Student: What surface does the binder cover on this target, the N-acetyltransferase GCN5 from Paenibacillaceae?

The target sequence: MPTFHFHPMTKEQAAIICTWKYEGIYSLYSMDGDDESINEMLEEEFYYTVDDENELIGYICIGNSARVPGGYAAGIYEDEQAIDIGLGLRPDYTGQGKGVEFLAQVMDYIRKLNRGEKIQLVVAAFNERAIKVYERTGFVRGISFTSKIGGQDTEFVVMRYSPAFFKAK

The starting binder: MPSLSELIAEFEREMLDARDAYLRGESGLDYEEFRREQYRRLGEFMEEHPLSRRQEAEVIKIKAAVLEYAKNQ

Tutor: It spans helices, loops and a short stretch of strand. The target's Pro69, Tyr72 and Tyr77 offer rings, Glu36, Glu40, Glu43, Glu44, Glu78 and Glu80 supply negative charge, and Thr146 to Lys148 form the strand. All structures and binding effects here are model predictions, so experiments might show something different.

Student: Is binding preserved with Arg35→Tyr, in the binder's second helix?

Tutor: No, predicted binding is reduced. Neither version settles into a reliable position on the target, so contacts can't explain the drop.

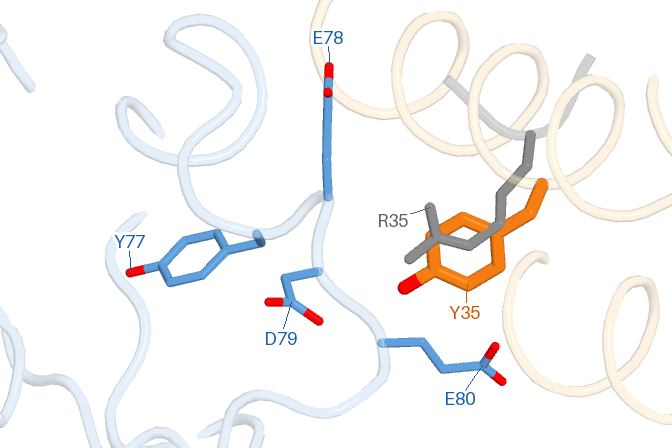
Arg35→Tyr by target Tyr77, Glu78, Asp79 and Glu80, with the old side chain gray, the new one orange and target residues blue. Each close-up shows one of several predicted models, with close polar atoms joined by dashes; the text counts only contacts that most of the models share.

Student: How would you rate Arg40→Gln, in the same helix, for affinity?

Tutor: Null, most likely. Removing this charge leaves the placement as uncertain as before, and the starting design remains the running best.

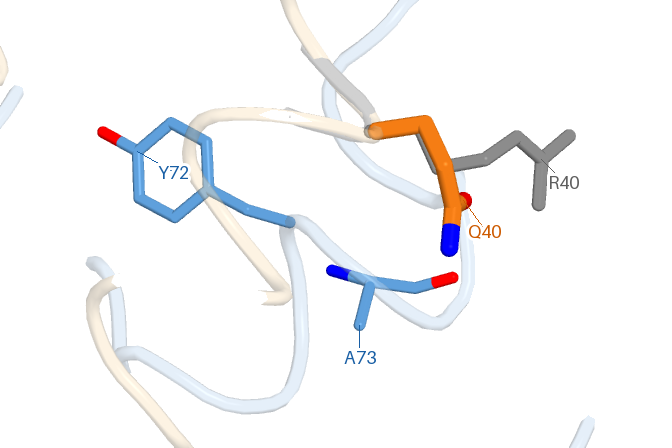
Arg40→Gln, shown with target Tyr72 and Ala73.

Student: Does Arg36→His, also in that helix, retain, exceed or fall short of the running best's binding?

Tutor: It exceeds it in the predictions. The binder now takes a definite position, with His36 hydrogen-bonding to the target's Glu78 and resting against it. The compact ring may present its donor at a distance that suits the carboxylate better than arginine's long chain. His36 is carried forward.

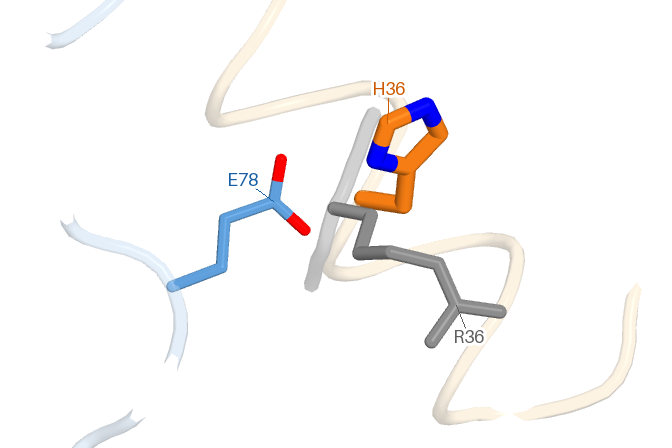
Arg36→His, shown with target Glu78.

Student: Does binding survive Gly43→Trp/Glu56→Leu, in the second and third helices?

Tutor: No, it's predicted to fall sharply. Gly43 grazed the target's Tyr72 and Ala73, and Glu56 its Pro69; now no dependable placement emerges. Tryptophan may not fit where glycine was, but the two mutations can't be separated here.

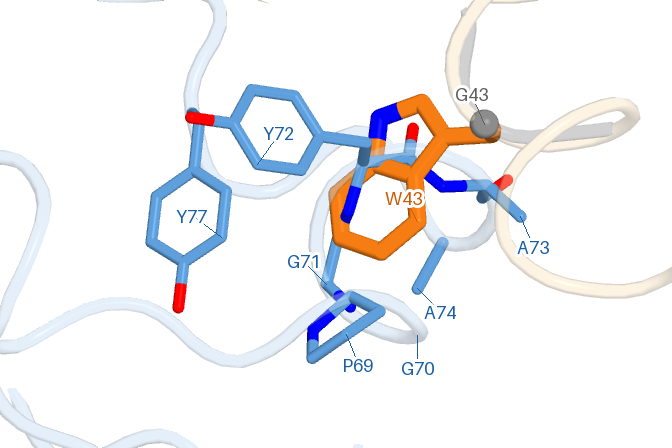
Gly43→Trp laid onto the earlier design's pose, with target Pro69 through Ala74 and Tyr77.

Student: Is Leu29→Glu/His36→Arg/Gln38→Met positive, negative or null for affinity?

Tutor: Strongly negative, most likely, and the binding position becomes uncertain. The binder's Leu29, in a loop, and Gln38, in the second helix, had no lasting target contacts. Giving up His36's bond to the target's Glu78 is a plausible cause, though the others may contribute.

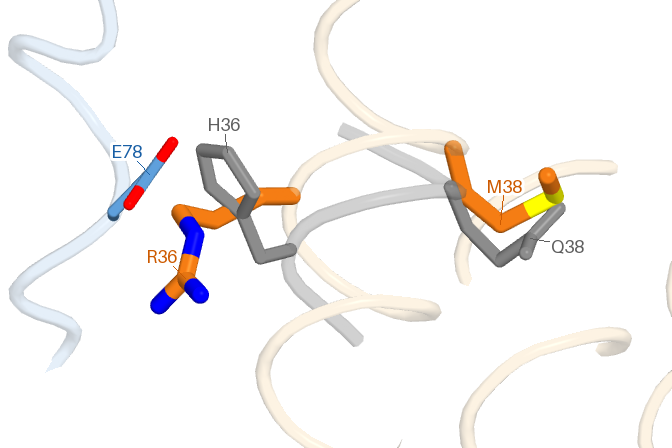
His36→Arg and Gln38→Met, shown with target Glu78.

Student: How does Leu42→Phe, in the second helix, compare with the running best?

Tutor: It falls far short in predicted binding. Leu42 lay against the target's Tyr72, while the phenylalanine variant finds no clear position. A larger, rigid ring probably fits that space poorly.

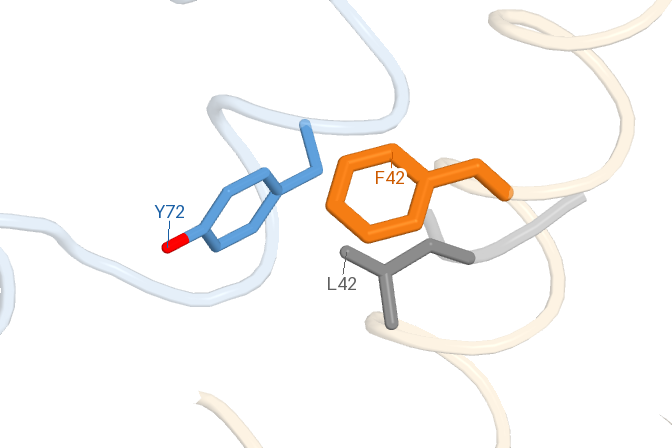
Leu42→Phe, shown with target Tyr72.

Student: Is binding preserved with Gly43→Arg?

Tutor: No, it's greatly reduced in the model, with no trustworthy placement. Both large replacements for Gly43 have fared badly, this one alone, suggesting the helix passes too close to the target's Tyr72 and Ala73 to allow bulk.

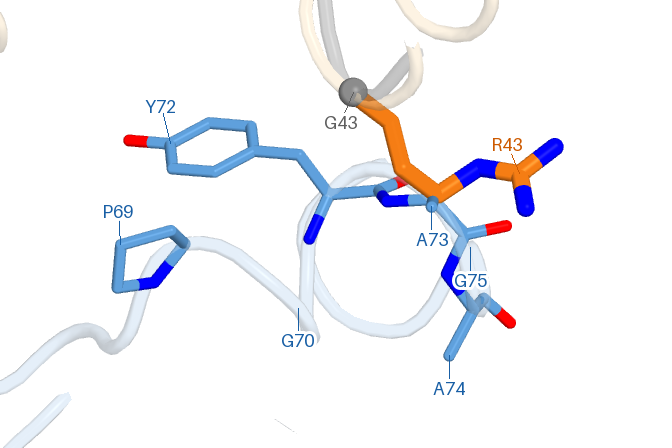
Gly43→Arg laid onto the earlier design's pose, with target Pro69, Gly70 and Tyr72 through Gly75.

Student: How do you rate Arg35→Tyr/Tyr39→Phe/Met46→Val, all along the second helix?

Tutor: Very negative for affinity, most likely. Arg35 hydrogen-bonded to the backbone of the target's Glu78 and formed a salt bridge with Glu80. Tyr39 lay against the target's Tyr72, Tyr77 and Glu78, and Met46 against its Pro69 and Tyr72. The variant has no settled position, and a lost charge, a lost hydroxyl or a shorter reach could each matter.

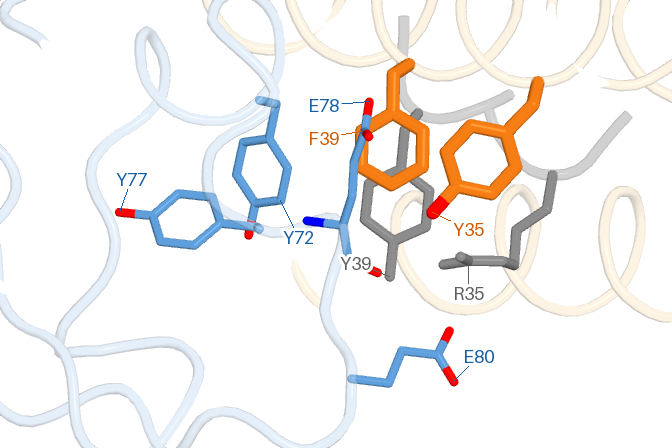
Tyr39→Phe and Arg35→Tyr, shown with target Tyr72, Tyr77, Glu78 and Glu80.

Student: Does His36→Arg/Leu42→Val match the running best?

Tutor: It falls short, by prediction, and its placement is unclear. It replaces the binder's partners for both Glu78 and Tyr72 on the target. Valine may be too short, but the return to arginine could account for the drop by itself.

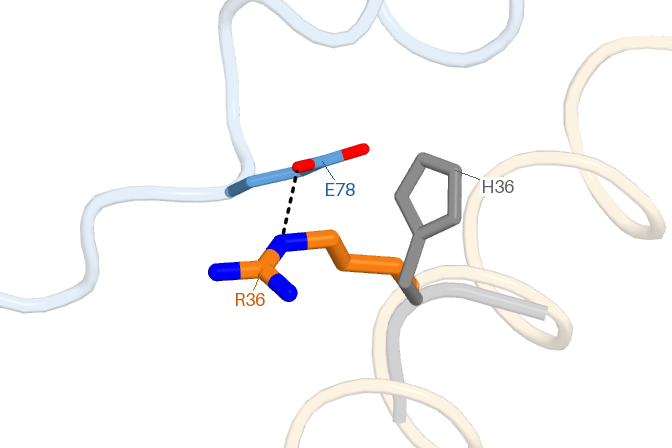
His36→Arg, shown with target Glu78.

Student: Does binding hold with Ser52→Phe, in the loop before the third helix?

Tutor: No, it's expected to weaken. Ser52 only brushed the target's Glu36, yet the variant loses its defined position. A bulky nonpolar ring may sit badly beside that acid, or disturb the loop.

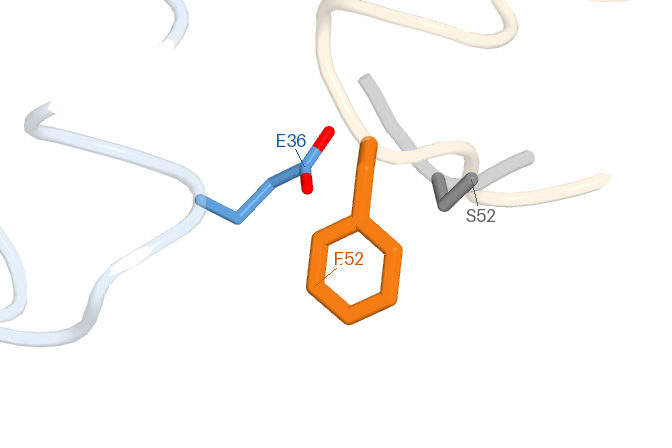
Ser52→Phe, shown with target Glu36.

Student: What's your rating for Arg40→Lys/Glu47→Gln, both in the second helix?

Tutor: Strongly positive for affinity, most likely. Glu47 only skimmed the target's Gly70, Ala73 and Thr146, whereas Gln47 sits against Pro69 and Gly70 and hydrogen-bonds to the backbone of Lys148. Unlike a carboxylate, an amide can donate to a backbone carbonyl, which may help. Lys40 lightly meets the target's Tyr72 and Ala73, where Arg40 had no steady partner.

Elsewhere, the binder's Arg53 now leans on the target's Glu36 and makes a backbone hydrogen bond to it, while the binder's Lys63 comes near the target's like-charged Arg67. Both mutations are kept and share the credit.

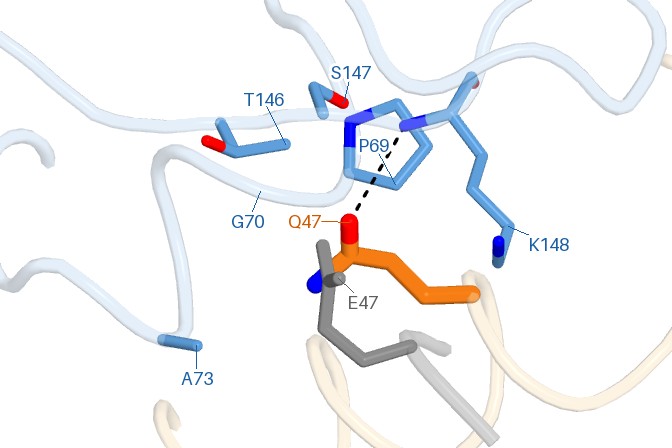
Glu47→Gln, shown with target Pro69, Gly70, Ala73 and Thr146 through Lys148.

Student: Where does Arg35→Lys stand against the running best?

Tutor: It exceeds it in computed binding and is carried forward. Lys35 keeps the hydrogen bond to the target's Glu78 backbone but gives up arginine's packing on Glu78 and Glu80 and its salt bridge to Glu80. The binder's Arg53 also comes off the target's Glu40. These contacts don't explain the gain.

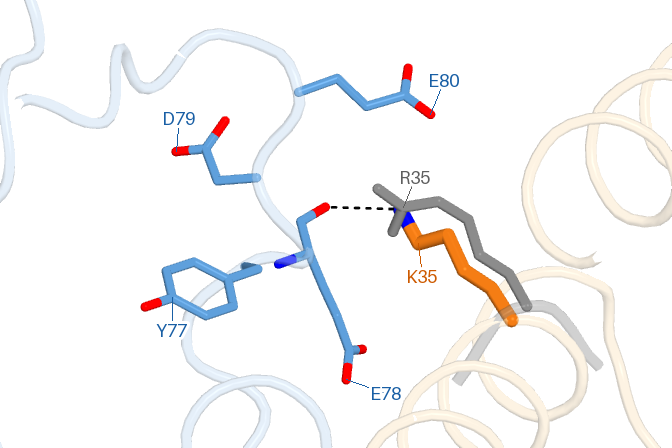
Arg35→Lys, shown with target Tyr77, Glu78, Asp79 and Glu80.

Student: Is binding preserved with Tyr39→His?

Tutor: Preserved and improved, the model predicts, so His39 stays. It still lies against the target's Tyr72, Tyr77 and Glu78, though tyrosine's hydrogen bond to the Tyr77 backbone goes, as does contact between the binder's Met46 and the target's Tyr72. A smaller polar ring may fit better, but the contacts give no clear reason.

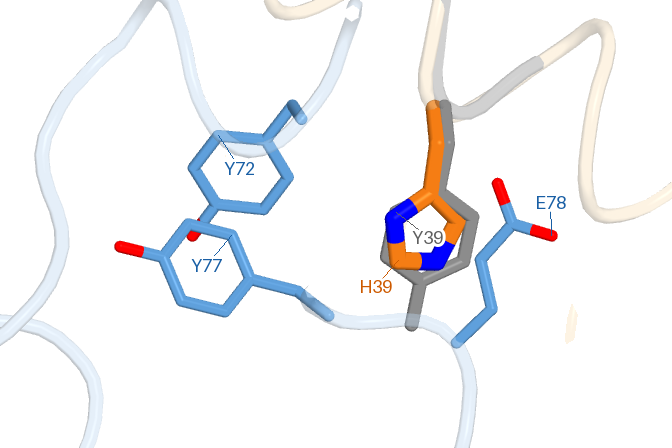
Tyr39→His, shown with target Tyr72, Tyr77 and Glu78.

Student: Positive, negative or null for Lys71→Arg, in the third helix?

Tutor: Null for affinity, most likely. Lys71's salt bridge to the target's Glu80 disappears and arginine finds no lasting partner, while the binder's Arg53 returns to the target's Glu40. The running best is unchanged.

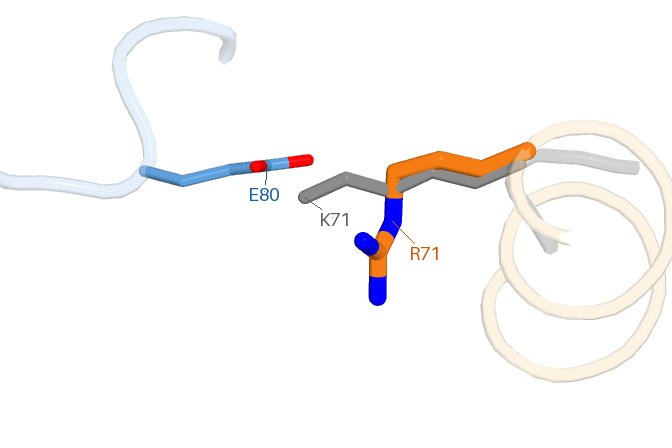
Lys71→Arg, shown with target Glu80.

Student: Does Gln47→Lys retain the running best's binding?

Tutor: It falls far short in the predictions. Gln47 lay against the target's Pro69 and Lys148 and bonded to the latter's backbone; Lys47 holds on to nothing. The binder's His39 leaves the target's Tyr72 and its Arg53 leaves Glu36, although its Glu56 and Ile60 pick up Pro69 and Tyr72. Since glutamate also belonged to a weaker design, this spot seems to prefer a neutral amide to either charge.

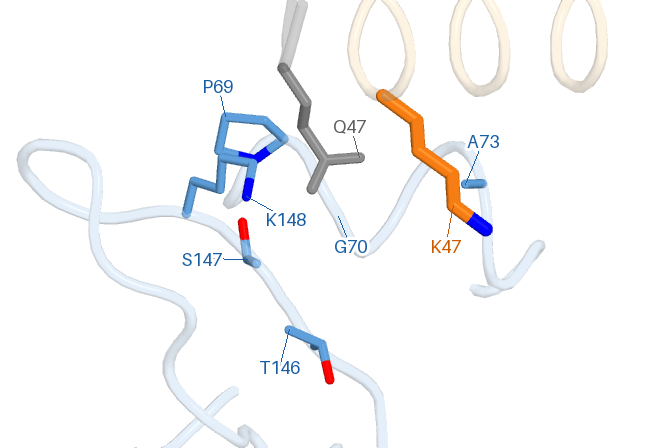
Gln47→Lys, shown with target Pro69, Gly70, Ala73 and Thr146 through Lys148.

Student: Is binding preserved with His36→Met/Gln47→Ser?

Tutor: No, predicted binding drops steeply, and no reliable placement remains. Methionine can't replace His36's hydrogen bond to the target's Glu78, and serine is probably too short to reach its Lys148. Either loss could be responsible.

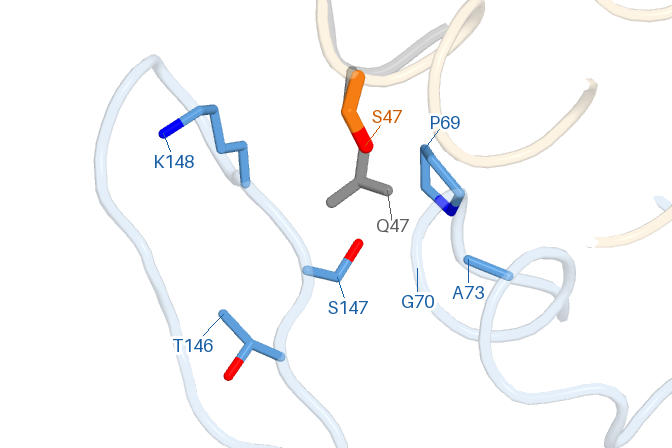
Gln47→Ser, shown with target Pro69, Gly70, Ala73 and Thr146 through Lys148.

Student: How would you rate Ala57→Lys/Lys63→Met/Lys71→Arg, all in the third helix?

Tutor: Positive for affinity, most likely, and all three are kept. Ala57 had no steady contact, but Lys57 forms salt bridges with the target's Glu43 and Glu44. Met63 removes a positive charge near the target's Arg67 and settles against Tyr72, which the binder's Met46 also regains. Arg71 maintains the salt bridge to the target's Glu80. Since Lys71→Arg alone made little difference, the other two are likelier sources of the gain.

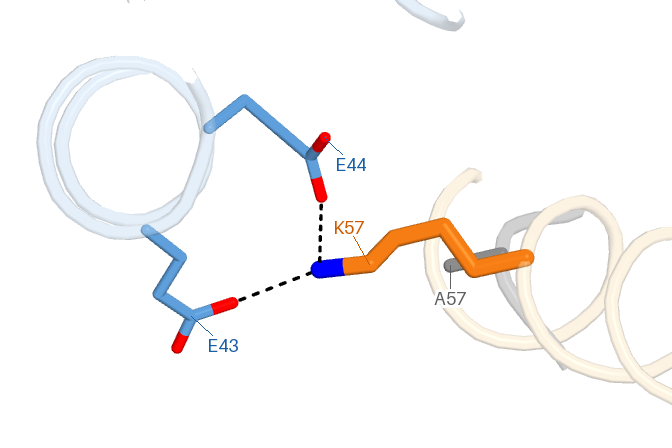
Ala57→Lys, shown with target Glu43 and Glu44.

Student: Which design is best overall?

Tutor: This last one, with Arg35→Lys/Arg36→His/Tyr39→His/Arg40→Lys/Glu47→Gln/Ala57→Lys/Lys63→Met/Lys71→Arg. It is predicted to bind far better than the start, through a confidently modelled interface.

Its sequence: MPSLSELIAEFEREMLDARDAYLRGESGLDYEEFKHEQHKRLGEFMQEHPLSRRQEKEVIKIMAAVLEYARNQ

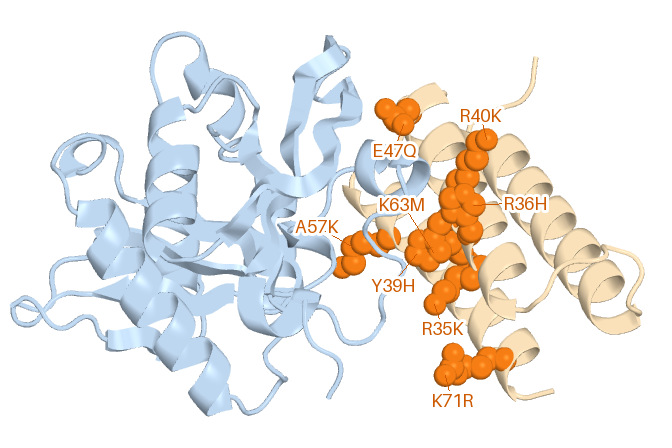
The final complex, with the target pale blue, the binder pale orange and side chains that differ from the start as orange spheres.

Student: So what does this target want from a binder?

Tutor: The predictions favor a snug center flanked by positive charge. The binder's His39, Leu42, Met46 and Met63 gather around the target's Tyr72, with Met46 also covering Pro69. Two polar side chains appear to anchor the second helix: His36, bonding to the target's Glu78, and Gln47, bonding to its Lys148 backbone.

On one flank, the binder's Lys35 and Arg71 both pair with the target's Glu80 in the final complex. On the other, its Arg53 pairs with Glu40 and its Lys57 with Glu43 and Glu44, while Arg53 and Arg54 make backbone hydrogen bonds to Glu36.

The predictions argue against bulk at binder position 43, phenylalanine at 42 or 52, tyrosine at 35, arginine at 36 and lysine at 47. More tentatively, they favor avoiding glutamate at 47 and positive charge at 63, beside the target's Arg67.